Substitutions in a Minibinder for a Nocardia WXG100 Protein

The target is a WXG100 family type VII secretion target from Nocardia.

Target sequence: MGFKASAPQMDKFSQDMQKKHDDIAGLITAAHQIADNVNNPSFQGQAGRAFQSAMEEFLAAASKLNEELNTNAQTVKTIASQFSDSELENYKRIHAADMVEVPQLKM

Starting binder sequence: DKAKKKLEKQFKELRSRKKNAYKLAKKFLKNIPPPGEDKDDKKDDVEDMKEAVKGIMDLIDDLIIFLERFIDELDDDLDDDDD

Predicted starting complex, target first:
């Protein structure tokens, strides 16, 4: 059972990445809404400004990272399409009906 | 082959962005003011925000580990030289 990165496994990886991408986007949106709610005079001093700045920087970095994750998911899907091979499937069917033995030359 | 090298390059960028995101999350947690008027609703909002930041980083970490395993599996299938 040699593991090979098969097209179905790669496609599932891509779908799982997309799902996680959507989940992360939702959390970023929720964090942004919370940050908007926390924006008030109690946070106006140096500490409040540093807090808001750190949150904005984090959310921007997280959003950019999530964008890259989506790009990576598309690259995985491209790789999966390269591994999809209906001709290999046809070759296996034809030769499975004919061939029962390992290669004849390896004697 | 081109797509695999592109993915590996993207993954290196992604790890760098994750390190930066962790640094910013740490900066955020360090800058949370102590609850001075902690009887206010603001304390609950701060705790919710901490949980959101932590949740975001946990999911990102999971996804990066997931992608790393995928790339490792591609290398194992096409591996020529380990050293």
């Amino acid at each position: 059972m040699g593991f090979k990165a098969s097209a179905p496994q790669m496609d599932k990886f891509s779908q799982d990445m997309q799902k996680k991408h959507d989940d992360i986007a939702g959390l970023i949106t929720a964090a942004h809404q919370i940050a908007d709610n926390v924006n008030n005079p109690s946070f106006q001093g140096q500490a409040g400004r540093a807090f808001q700045s750190a949150m904005e920087e984090f959310l921007a970095a997280a959003s950019k990272l999530n964008e890259e994750l989506n790009t990576n998911a598309q690259t995985v899907k491209t790789i999966a399409s390269q591994f999809s091979d209906s001709e290999l499937e046809n070759y296996k069917r034809i030769h499975a009906a004919d061939m029962v033995e390992v290669p004849q030359l390896k004697m | 082959d081109k797509a695999k090298k592109k993915l590996e390059k993207q993954f290196k960028e992604l790890r760098s962005r994750k390190k930066n995101a962790y640094k910013l999350a740490k900066k955020f947690l360090k800058n949370i003011p102590p609850p001075g008027e902690d009887k206010d609703d603001k304390k609950d909002d701060v705790e919710d925000m901490k949980e959101a930041v932590k949740g975001i980083m946990d999911l990102i970490d999971d996804l990066i580990i997931f992608l790393e395993r995928f790339i490792d599996e591609l290398d194992d299938d096409l591996d020529d030289d380990d050293d």

All structures and outcomes here are computed predictions of the binding interface, not measurements.

What happens when binder aspartate 45 to glutamate is paired with phenylalanine 66 to tyrosine? The mutant is predicted to be neutral, so the starting design remains the template. In the binder's second helix, Glu45 only grazes target Ile34, Asn37 and Val38, where aspartate rested against Val38. Tyr66 keeps the contact with target Phe13 but loses Asp16.

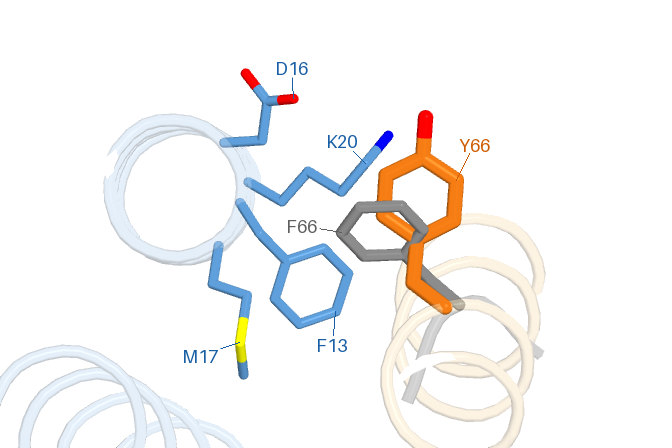
Binder phenylalanine 66 to tyrosine near target Phe13, Asp16, Met17 and Lys20, with the old side chain gray, the new one orange and target residues blue. Each close-up shows one of several predicted models, with close polar atoms joined by dashes; the discussion ignores those that don't recur across predictions.

How does lysine 39 to aspartate, in the loop between the binder's helices, fare? Computed binding goes up, and this mutant becomes the template. Neither side chain touches the target steadily. Elsewhere, binder Phe28 gains target Phe58 and binder Asn31 gains target Phe51, but other contacts disappear, so the cause is unclear.

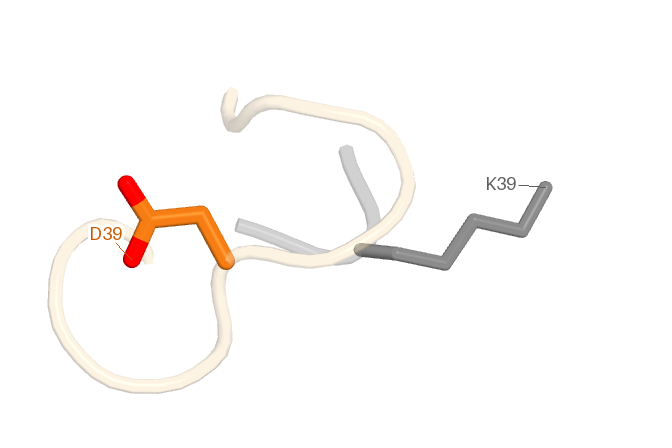
Binder lysine 39 to aspartate, with no target residue close enough to draw.

What about leucine 67 to threonine with glutamate 73 to aspartate, both in the binder's second helix? The mutant ranks level with the template and is set aside. Leucine lay against target Met17 and Asn72, which the smaller threonine merely brushes, and Asp73 loses hold of target Phe3. These looser contacts carry no evident cost.

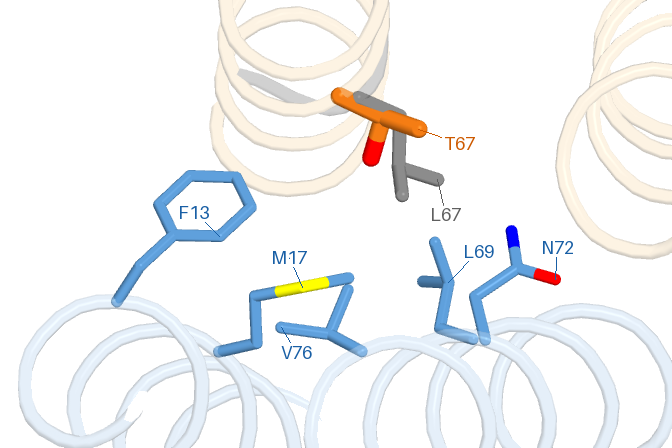
Binder leucine 67 to threonine near target Phe13, Met17, Leu69, Asn72 and Val76.

What does binder glutamate 73 to aspartate do alone? It is predicted to be neutral and is not kept. This time the shorter acid still reaches target Phe3, so either length seems adequate.

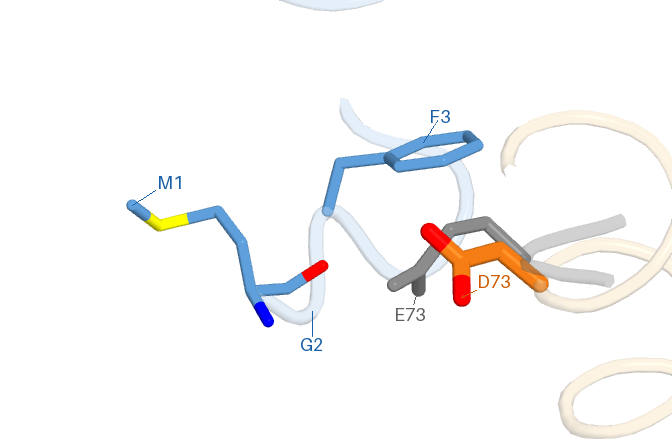
Binder glutamate 73 to aspartate near target Met1, Gly2 and Phe3.

What is the effect of glutamate 13 to alanine in the binder's first helix? Computed binding holds steady, and the template stays. Alanine removes a negative charge close to target Glu68 and makes no lasting contact itself. Any repulsion between the acids is probably minor.

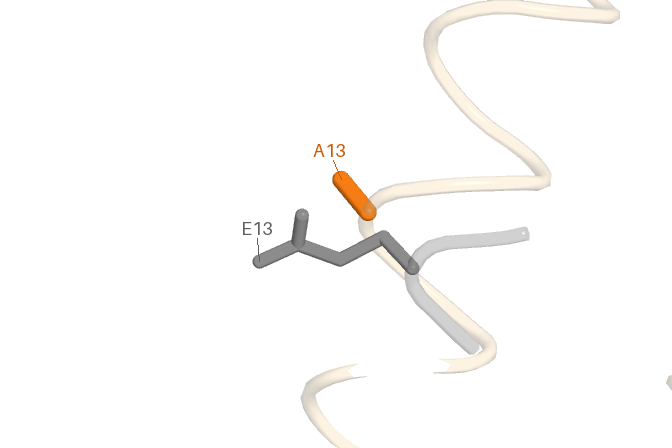
Binder glutamate 13 to alanine, with no target residue close enough to draw.

How does binder leucine 24 to phenylalanine fare with aspartate 79 to tryptophan? The pair is predicted to be deleterious and is discarded. Leu24, in the first helix, sat against target Glu57 and Phe58, while Asp79, in the tail, had no steady partner. The mutant cannot be placed reliably on the target, so its contacts cannot show which substitution is responsible.

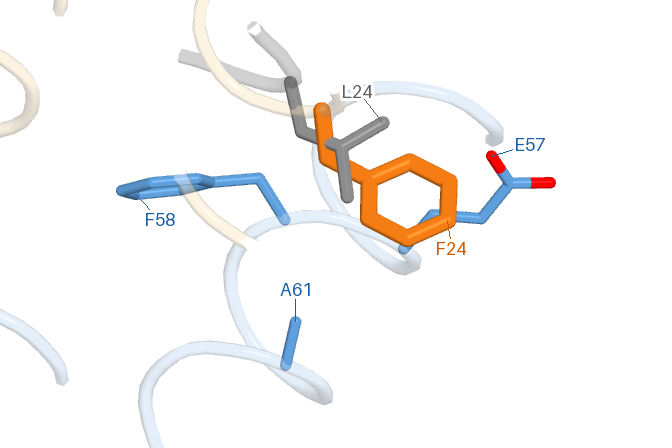
Binder leucine 24 to phenylalanine near target Glu57, Phe58 and Ala61.

What follows from combining binder alanine 21 to threonine, leucine 59 to glutamate and glutamate 73 to aspartate? The predicted effect is positive, and all three enter the template. In the first helix, Thr21 nestles against target Phe58, Ala61, Ala62 and Leu65, a patch that alanine hardly reached. In the second, Glu59 gives up leucine's contact with target Asp23, keeps Ile24 and forms a salt bridge with Lys20. Asp73 still meets target Phe3 and was neutral alone. Fuller packing and charge pairing are both plausible causes, but neither is isolated.

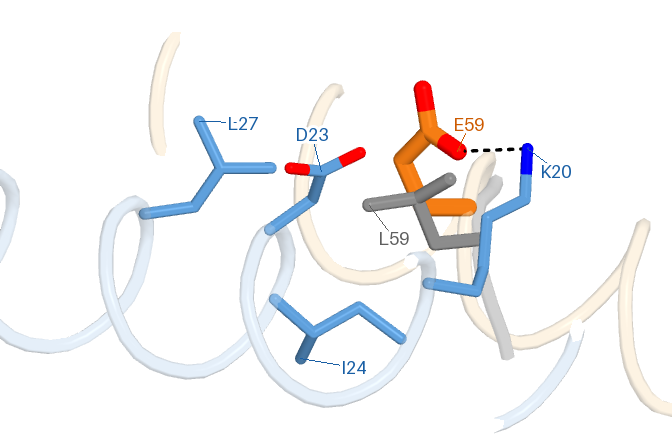
Binder leucine 59 to glutamate near target Lys20, Asp23, Ile24 and Leu27.

How does phenylalanine 70 to methionine, in the binder's second helix, compare? It ranks about the same and is not adopted. The ring touched target Phe3, Met10, Phe13 and Val76, whereas methionine retains only Met10 and Phe13. A flexible hydrophobic chain apparently suffices here.

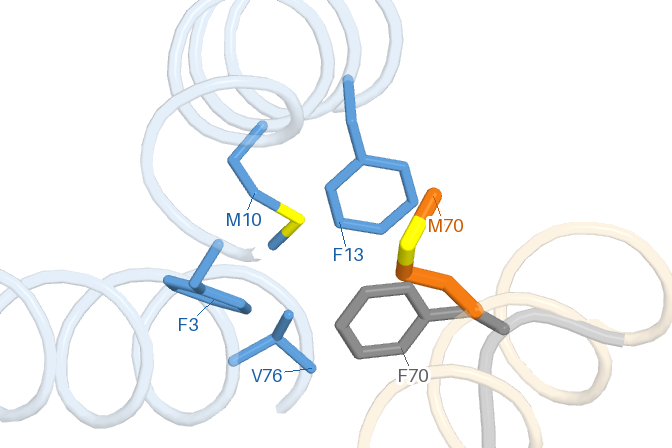
Binder phenylalanine 70 to methionine near target Phe3, Met10, Phe13 and Val76.

What happens with threonine 21 to valine, phenylalanine 28 to alanine and asparagine 31 to alanine, all in the binder's first helix? The predicted effect is negligible, leaving the template unchanged. Val21 covers the same patch as threonine, suggesting that the hydroxyl is dispensable. Ala28 keeps target Ala54 and Met55 but loses Phe51 and Phe58. Ala31 moves from target Ala50 and Ala54 to Phe51, which binder Met49 also picks up, perhaps compensating for the missing ring.

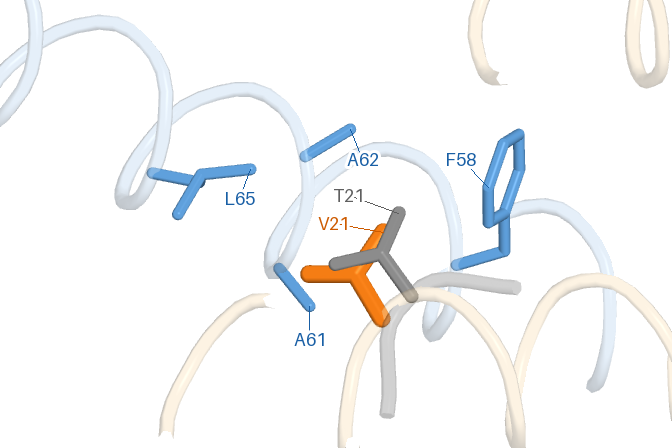
Binder threonine 21 to valine near target Phe58, Ala61, Ala62 and Leu65.

What does alanine 25 to lysine do in the binder's first helix? It is predicted to be neutral and is not retained. Both residues touch target Phe58, lysine presumably through its hydrocarbon stem, and the new charge finds no partner.

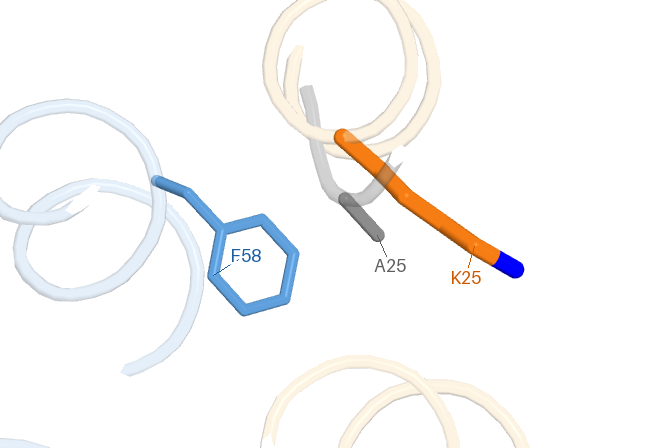
Binder alanine 25 to lysine near target Phe58.

What about phenylalanine 66 to arginine in the binder's second helix? This mutant ranks higher and becomes the template. Both side chains lie against target Phe13, so the contacts alone do not explain the gain. Arginine can cover an aromatic ring while offering a positive charge, which may suit the nearby target Asp16.

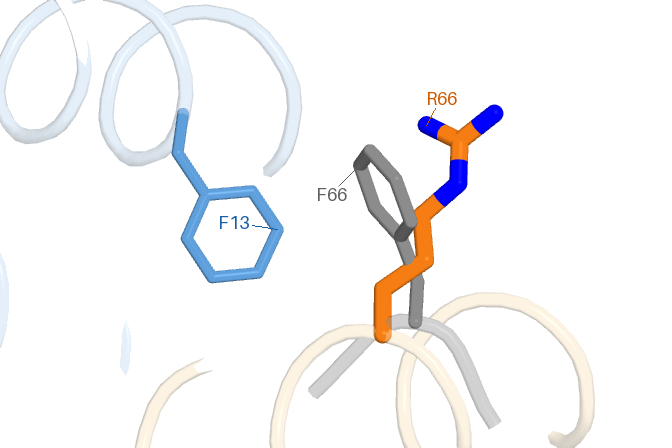
Binder phenylalanine 66 to arginine near target Phe13.

How do binder arginine 17 to glutamine and leucine 74 to isoleucine fare together? Computed binding is essentially unchanged, and neither is kept. In the first helix, Gln17 still touches target Glu68 but loses the salt bridge to it, along with contacts to Lys64 and Leu65. In the second, Ile74 preserves the contact with target Ile79. Removing a like charge near target Lys64, and a new bridge from binder Asp62 to target Lys20, may offset the losses.

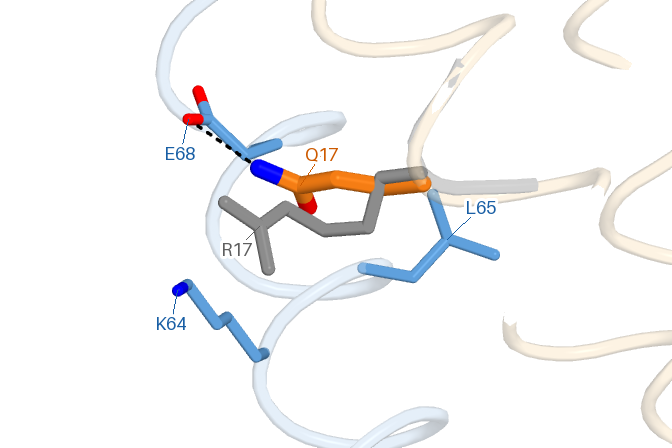
Binder arginine 17 to glutamine near target Lys64, Leu65 and Glu68.

What comes of binder aspartate 1 to asparagine with methionine 49 to alanine? The mutant is predicted to be beneficial, and both substitutions carry forward. Position 1 has no steady contact either way. In the second helix, methionine reached target Ala31, Ile34 and Ala35, whereas alanine sits against Phe51 and Met55. Binder Asp45 also regains target Val38. The smaller residue may let the helix settle better, though its contribution is not isolated.

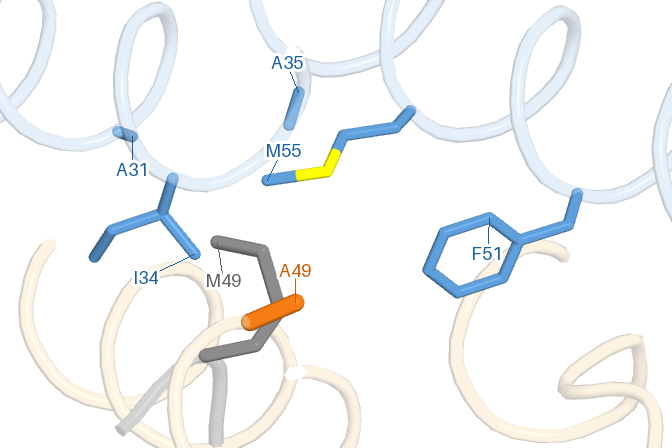
Binder methionine 49 to alanine near target Ala31, Ile34, Ala35, Phe51 and Met55.

What if binder glutamate 59 to aspartate accompanies aspartate 77 to glutamate? The mutant ties with the template, which stays. Asp59 preserves the salt bridge to target Lys20, suggesting that charge matters more than length. At the second helix's end, Glu77 loses aspartate's hydrogen bonds to the backbone of target Phe3 and Lys4, while binder Leu74 gains target Phe83.

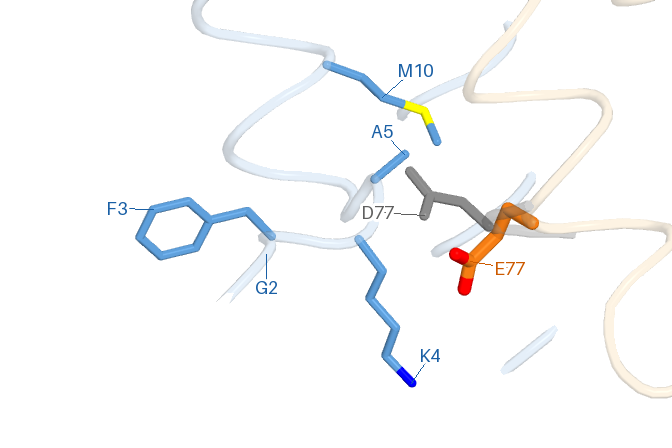
Binder aspartate 77 to glutamate near target Gly2, Phe3, Lys4, Ala5 and Met10.

How do binder leucine 7 to methionine, leucine 24 to tyrosine and aspartate 39 to glutamine perform together? They are predicted to be neutral and are left out. In the first helix, Met7 loses target Asn72 but keeps Thr75, Val76 and Ile79, while Tyr24 adds target Ala61 to Glu57 and Phe58. Gln39 turns a fleeting contact with target Ser42 into a hydrogen bond to its backbone. Since tyrosine fits, ring size alone is unlikely to explain the earlier result with binder Phe24.

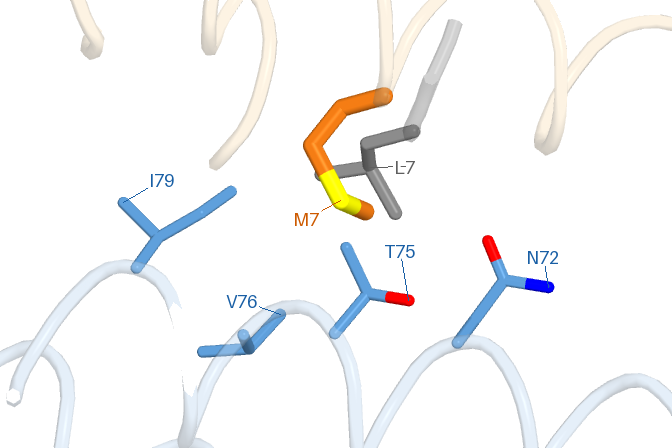
Binder leucine 7 to methionine near target Asn72, Thr75, Val76 and Ile79.

What is the result of valine 53 to isoleucine with arginine 66 to phenylalanine, both in the binder's second helix? Computed binding goes down, and the mutant is dropped. Ile53 touches target Phe58 just as valine did. Phe66 keeps target Phe13 but cannot form the salt bridge to Asp16 that arginine makes in the current template. This fits the earlier gain from arginine, although isoleucine may share the blame.

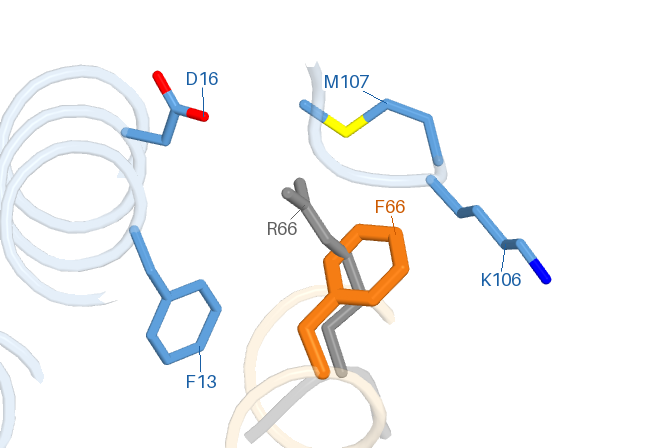
Binder arginine 66 to phenylalanine near target Phe13, Asp16, Lys106 and Met107.

What happens when binder alanine 25 to lysine joins aspartate 45 to leucine? The predicted effect is positive, making this the template. Lys25 again simply touches target Phe58. Leu45 extends aspartate's contact with target Val38 to Asn37 and Phe43. Because the lysine was neutral on an earlier template, the likelier cause is leucine, which suits this largely hydrophobic patch better than an acid would.

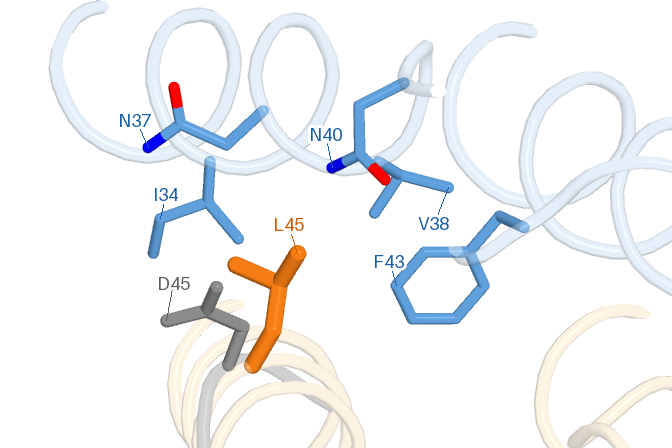
Binder aspartate 45 to leucine near target Ile34, Asn37, Val38, Asn40 and Phe43.

How does binder threonine 21 to leucine fare with aspartate 76 to glutamate? The mutant ranks alongside the template and is not adopted. Leu21 meets the same target residues as threonine, Phe58, Ala61, Ala62 and Leu65, so extra bulk seems to add little. Neither acid at position 76, in the second helix, engages the target steadily.

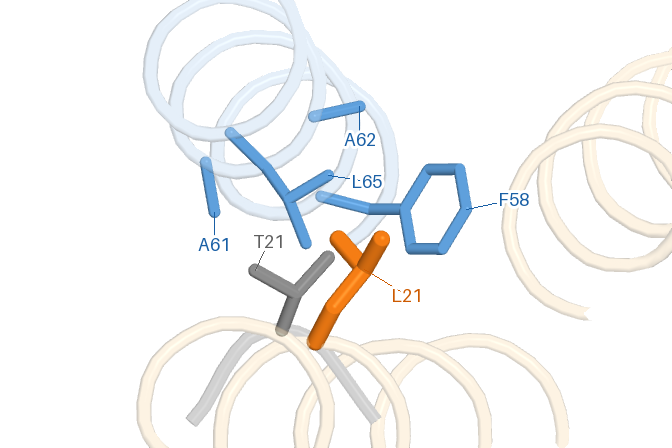
Binder threonine 21 to leucine near target Phe58, Ala61, Ala62 and Leu65.

The best design ranks far higher than the start and has a confidently predicted interface. It carries Asn1, Thr21, Lys25, Asp39, Leu45, Ala49, Glu59, Arg66 and Asp73.

Final binder sequence: NKAKKKLEKQFKELRSRKKNTYKLKKKFLKNIPPPGEDDDDKKDLVEDAKEAVKGIMDEIDDLIIRLERFIDDLDDDLDDDDD

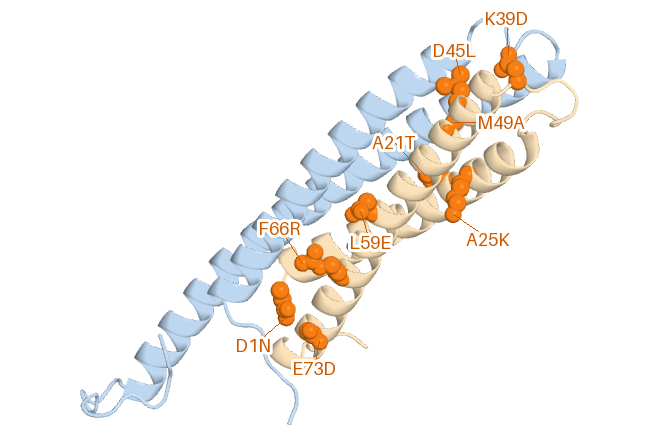
The final complex, with the target pale blue, the binder pale orange and side chains that differ from the start as orange spheres.

The predictions favor a binder that covers the target's long hydrophobic face. Binder Leu7 and Leu74 meet target Ile79, binder Leu14 and Ile60 meet target Leu65 and Leu69, and binder Val53, Ile56 and Met57 gather around target Phe58. Phenylalanine or methionine at binder position 70 covers target Met10 and Phe13. Judging from combined substitutions, position 21 suits threonine, valine or leucine, position 45 suits leucine against target Val38 and Phe43, and position 49 suits a small residue beside target Phe51 and Met55.

Along the edges, the predictions favor complementary charges: arginine at binder position 66 for target Asp16, and either acid at 59 for target Lys20. Aspartate is also preferred over lysine at binder position 39, for unclear reasons. They argue against an aromatic ring in place of binder Arg66, against pairing binder Phe24 with Trp79 and, more tentatively, against an acid at binder position 45.